Student: How does a minibinder grip a greasy patch ringed by positive charges, beside an exposed strand edge? That is the problem posed by the bacterial UPF0102 protein CSB33_01035.

The target is MTALSRDFGRRCEERAAAWLAEQGYEILERNYVTPLGEIDLIARDRDVTVFIEVKARRDTRFGHPKQAVNRRKQEKLRRAGLFYLKSVQKTGCRMRFDVVAMIVPETGAPQMELIRNAF

The starting binder is QSQDLAGLDVKKGDEYYLDVKDEDGIISEQLIRVDDVYKIAGQRIAFAYVVAESENARQLLVYILN

The two are predicted to dock like this:
Amino acid sequence: MTALSRDFGRRCEERAAAWLAEQGYEILERNYVTPLGEIDLIARDRDVTVFIEVKARRDTRFGHPKQAVNRRKQEKLRRAGLFYLKSVQKTGCRMRFDVVAMIVPETGAPQMELIRNAF
Amino acid sequence: QSQDLAGLDVKKGDEYYLDVKDEDGIISEQLIRVDDVYKIAGQRIAFAYVVAESENARQLLVYILN
């Protein structure tokens, strides 16, 4: 990943976090690193801990980002999420995985879609 | 009595009646079923779900087992 690609991804994650906060999510962690993988965002939606993958692209053609997270990535996120919950000692709690799909045009505001309970 | 699974020999497919908090914080007794048990950094952790919840709306429950 180049420095420019990392900067784009980070800005998109920051935009997603702000947008989710407007949706009523409490943002707990950004770019949470574990030995088992990285989690783009960790949030709370009421009494549910939500692990969030941000899928962003620049697209000058018609099309939508793929919303699906492949099975290998799903398992990585599950394990990383469990590592987080262990680290904060939460048990008997609910969790879910959300996806934020984002299309960032050359001009204008990003197009945002929230896929709740994606997997 | 305790409403956790710590100290039990929990396996995939096991069922328990437990007090479960929904996403609004409301507690009710529910039948839960263990979906899987993971070992993370030397600790056993169970994924479970409420049997009565629909598969499409289902959110996972997490229990640290030790």

Tutor: Its sheet pairs with the target's G92–M95 backbone and lays side chains against the helix carrying target L82 and F83. All structures and binding outcomes here are computed, not measured. Each mutant is compared with the parent, the best binder so far.

Student: Does R58Y hurt or help binding?

Tutor: It hurts, in the prediction. The binder's loop loses its backbone hydrogen bond to target N117, tyrosine finds no lasting contact, and the pose changes.

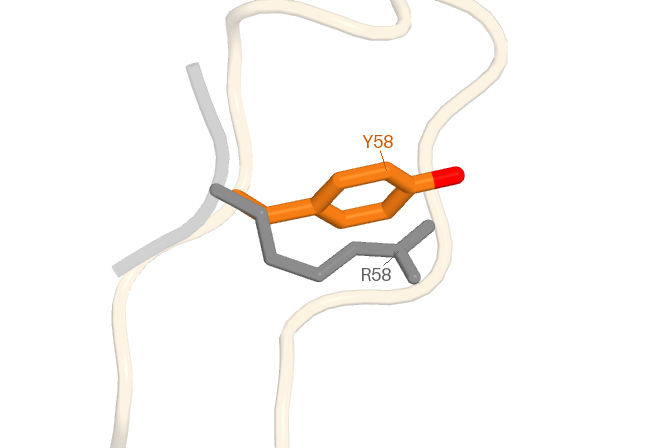
R58Y, with the old binder overlaid on the new pose and no target residue near enough to draw; close-ups show old side chains gray, new ones orange and target residues blue. Throughout, dashed lines are the polar contacts of just the one model drawn; only those that persist from model to model count as bonds in the text.

Student: Is L60I better, worse or equivalent?

Tutor: Equivalent, as modelled. This strand position keeps its backbone pairing with target M95. Isoleucine also rests against that residue, to no evident benefit.

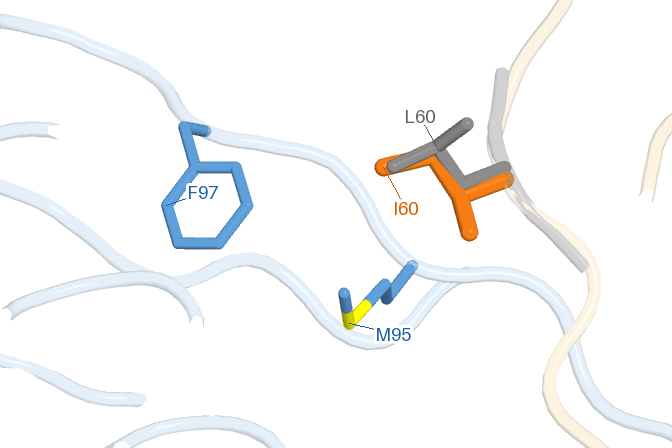
L60I with target M95 and F97.

Student: Would Q43E be a gain or a loss?

Tutor: Neither is predicted. Both strand side chains lie against target K86, and the added negative charge forms no salt bridge.

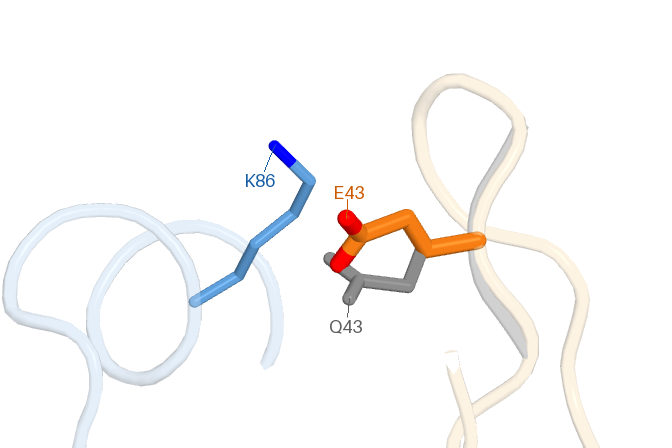
Q43E with target K86.

Student: Any binding penalty from L60K/Y63K?

Tutor: Yes, a large predicted penalty. These strand residues met target M95 and G92; now no reliable pose emerges. Extra positive charge may suit this basic surface poorly, but neither edit can be blamed alone.

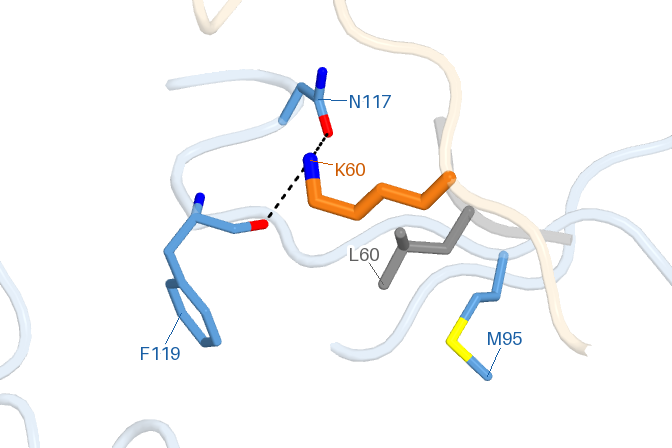
L60K with target M95, N117 and F119.

Student: Does I40V bind less or more avidly than the parent?

Tutor: Less avidly, by prediction. From its strand, isoleucine reaches target L36, R79, L82 and F83. Valine, a carbon shorter, keeps only L82 and F83, probably underfilling the patch.

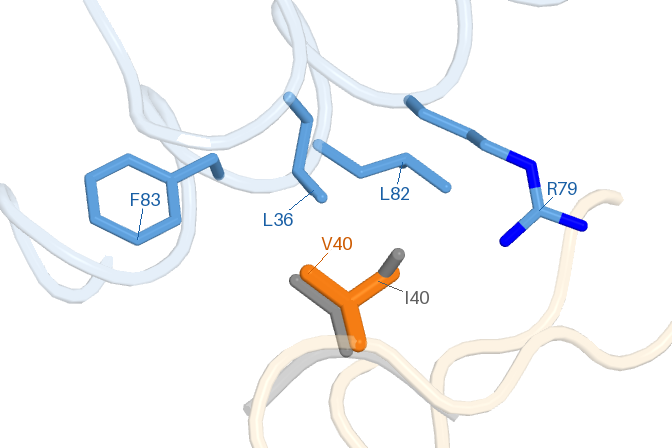
I40V with target L36, R79, L82 and F83.

Student: Does A41N/R58E help or hurt?

Tutor: It is predicted to hurt badly. These loop residues touched target K86 and N117, and the mutant has no dependable pose, leaving the cause unclear.

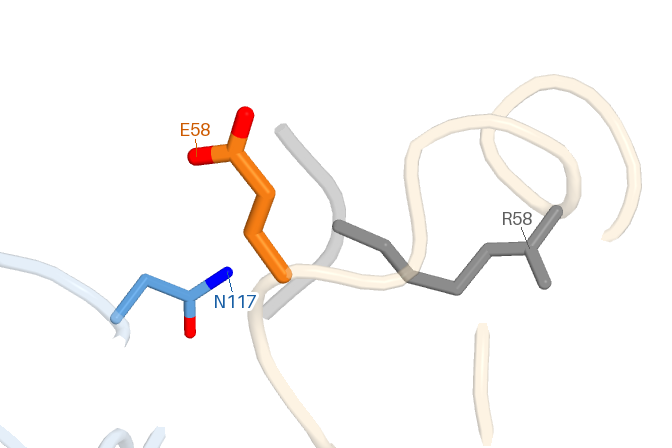
R58E with target N117.

Student: How does Q59D rate?

Tutor: A better binder, as computed, and the new parent. Glutamine in this loop leaned on target V48 and R96. Aspartate instead forms a salt bridge with target R94 and a hydrogen bond to N117. Its short, charged side chain seems well placed for both.

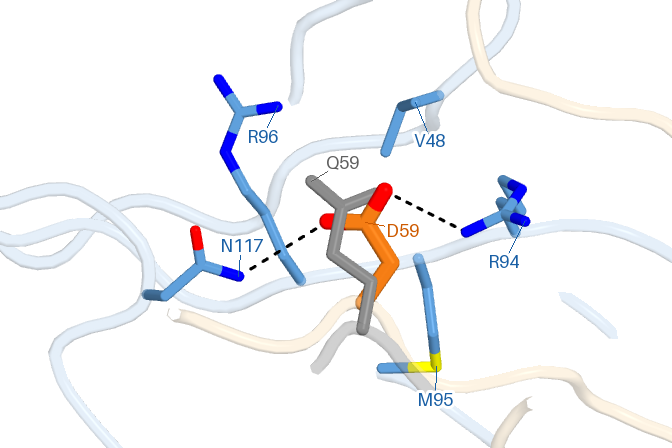
Q59D with target V48, R94, M95, R96 and N117.

Student: Is E53A/L61M a gain or a loss?

Tutor: A predicted loss. Alanine removes a loop's salt bridge to target R94, while methionine on the pairing strand keeps touching R94 and adds target C93. The missing charge is a plausible cause, though the edits come together.

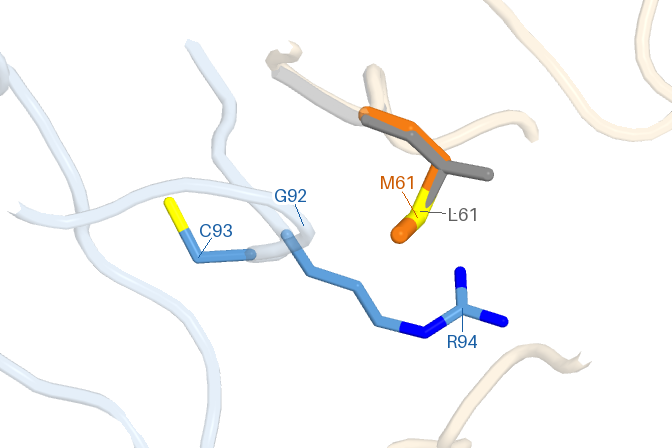
L61M with target G92, C93 and R94.

Student: Does L60Y carry a penalty?

Tutor: None; it's a predicted bonus, and we carry it forward. Tyrosine keeps leucine's backbone pairing with target M95 and contact with F97, then reaches target F119 and hydrogen-bonds to R78. A ring with a polar tip plausibly suits aromatic neighbors bordered by arginine.

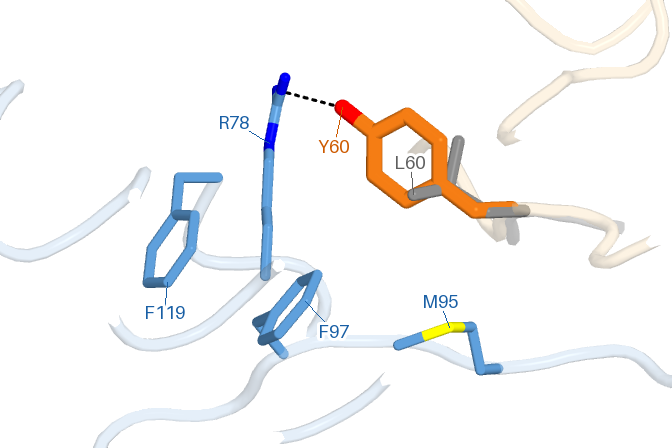
L60Y with target R78, M95, F97 and F119.

Student: Would V50Y/D59M bind less or more avidly?

Tutor: Less avidly, the model says. Tyrosine on the strand presses against target R94, which valine only grazed. Methionine touches target V48, R94 and R96 but gives up aspartate's salt bridge and hydrogen bond. Binder K21 and Y60 also lose hydrogen bonds. Added packing apparently cannot replace these polar links.

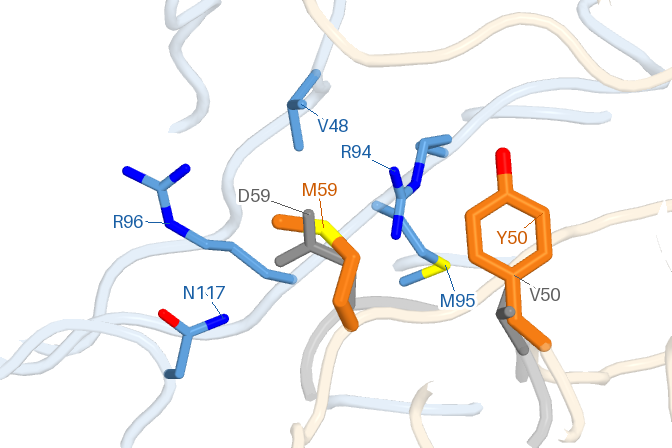
D59M and V50Y with target V48, R94, M95, R96 and N117.

Student: Does V20D/L61Q hurt or help?

Tutor: It hurts predicted binding severely. Aspartate loses valine's faint contact with target R94, and glutamine merely brushes target C93 and R94. Binder K21, E23 and D24 lose bonds to target R94, D47 and R46, respectively. Making two hydrophobic strand positions polar may unsettle the sheet.

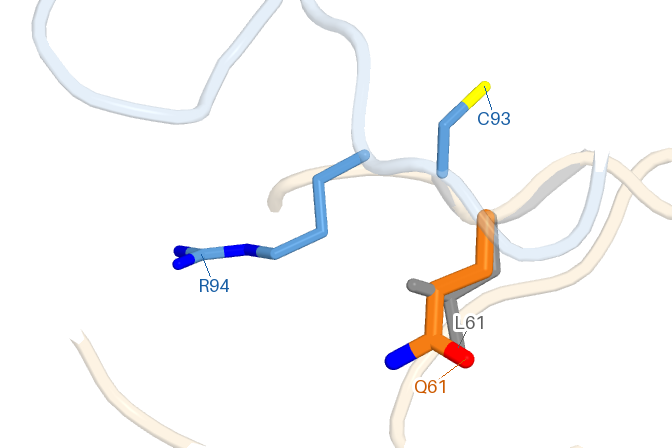
L61Q with target C93 and R94.

Student: Is A41V/F47M better, worse or equivalent?

Tutor: Better, by prediction, so it becomes the parent. Loop position 41 trades target K86 for F83, a natural partner for valine. On the strand, methionine retains target R78, L82 and M95 but lets go of F97, while binder Y60 settles against M95. The fit may be snugger, but the credit cannot be divided.

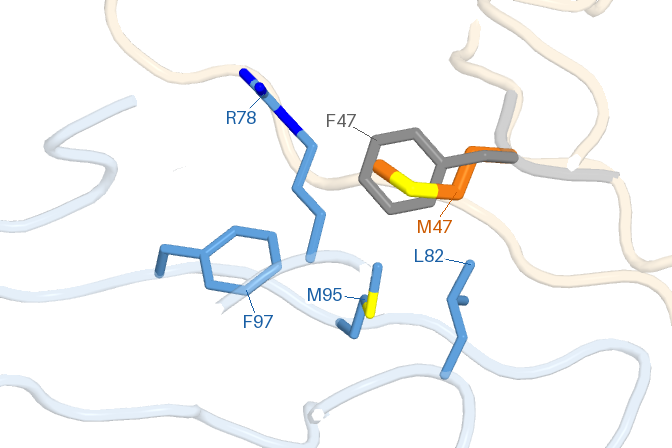
F47M with target R78, L82, M95 and F97.

Student: Would R58K be a gain or a loss?

Tutor: Neither, as modelled. Lysine preserves the positive charge and the backbone hydrogen bond to target N117. That bond needs no particular side chain, so contacts alone don't explain why lysine passes where tyrosine does not.

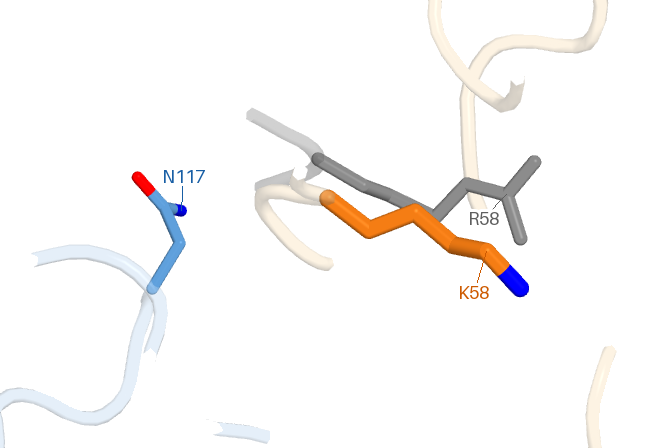
R58K with target N117.

Student: Any penalty from Q1M?

Tutor: None predicted, and no bonus either. The binder's first residue only skims target T91, and methionine makes no stable contact.

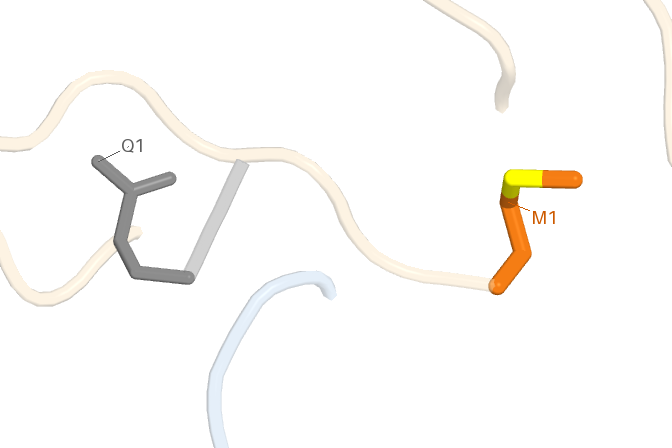
Q1M, with the old binder overlaid on the new pose and no target residue near enough to draw.

Student: Does I40L/M47F bind less or more avidly?

Tutor: Far less avidly, in the prediction. Leucine holds target L36 and L82 but loses R79 and F83, while phenylalanine regains target F97. Earlier parents tolerated F47, so I suspect leucine's different branching, although undoing F47M may contribute.

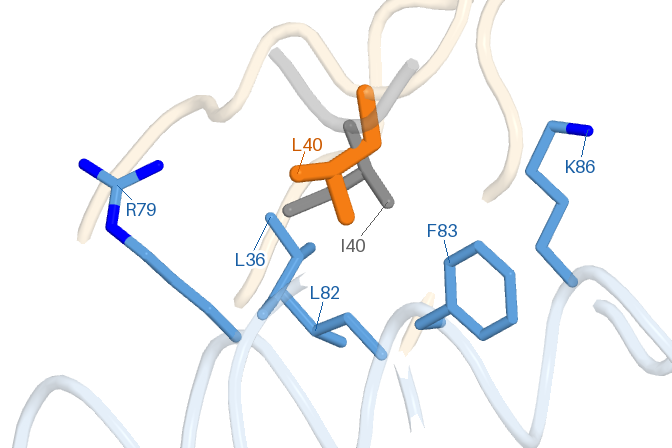
I40L with target L36, R79, L82, F83 and K86.

Student: Does I64W help or hurt?

Tutor: Neither, as computed. At the strand's end, tryptophan exchanges packing and a backbone hydrogen bond with target T91 for contact with L85 and K86. Binder contacts with target R46 and D47 also slip, so gains and losses may cancel.

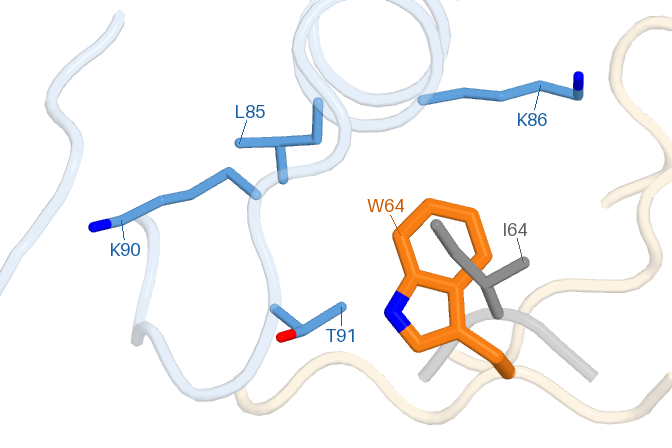
I64W with target L85, K86, K90 and T91.

Student: How does I45M compare?

Tutor: Equivalent, by prediction. Methionine keeps this strand's hydrophobic contact with target L82 and extends to K86 without apparent benefit.

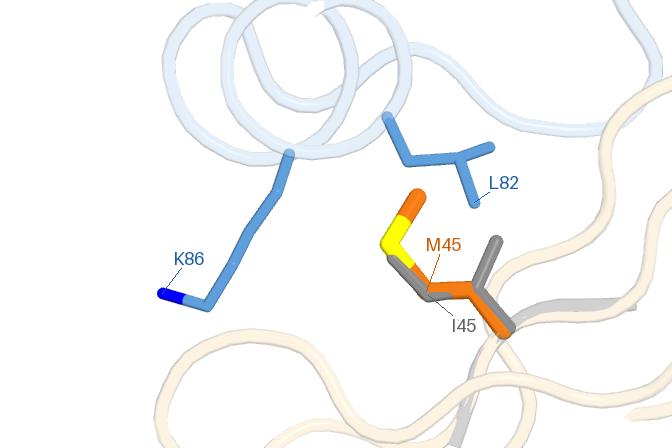
I45M with target L82 and K86.

Student: Is I45Q a gain or a loss?

Tutor: A large predicted loss. Glutamine hydrogen-bonds to target K86 but abandons L82, and binder I40, V41 and M47 lose their hold on target R79, F83 and R78, respectively. Since similarly sized methionine is tolerated, polarity is the likely trouble.

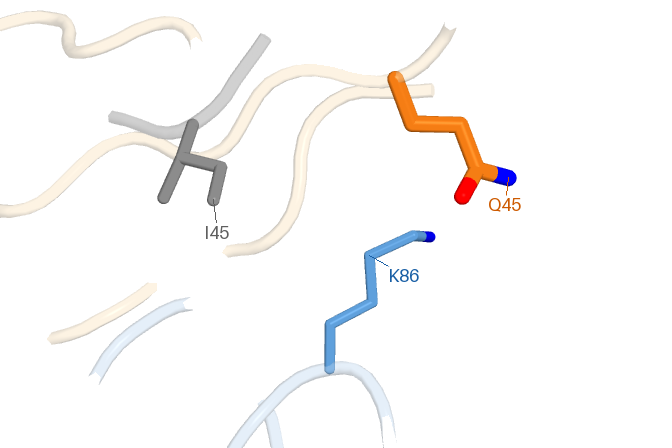
I45Q with target K86, the old binder overlaid on the new pose.

Student: Which design comes out best?

Tutor: A41V/F47M/Q59D/L60Y, predicted to bind far better than the start, with a confidently modelled interface.

Its sequence is QSQDLAGLDVKKGDEYYLDVKDEDGIISEQLIRVDDVYKIVGQRIAMAYVVAESENARDYLVYILN

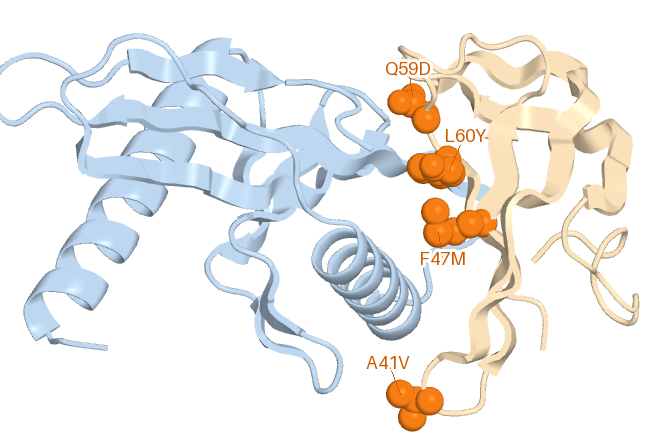
The final complex, with the target pale blue, the binder pale orange and side chains that differ from the start as orange spheres.

Student: So what does this target want?

Tutor: The predictions favor backbone pairing from binder Y60 and V62 to the target's G92–M95 edge, beside a hydrophobic cover for target L82 and F83. That cover uses isoleucine at binder 40, isoleucine or methionine at 45, and V41 with M47 as a pair. Tyrosine suits 60, near target F97, although its hydrogen bond to R78 is absent from the final model.

At the charged rim, they favor binder D59 and probably E53 against target R94, with arginine or lysine at 58. They disfavor shortening 40, making 45 polar, and the paired edits that add lysines to the pairing strand or make 20 and 61 polar. Extra contacts alone promise little, especially when they cost the hydrophobic cover or the salt bridges.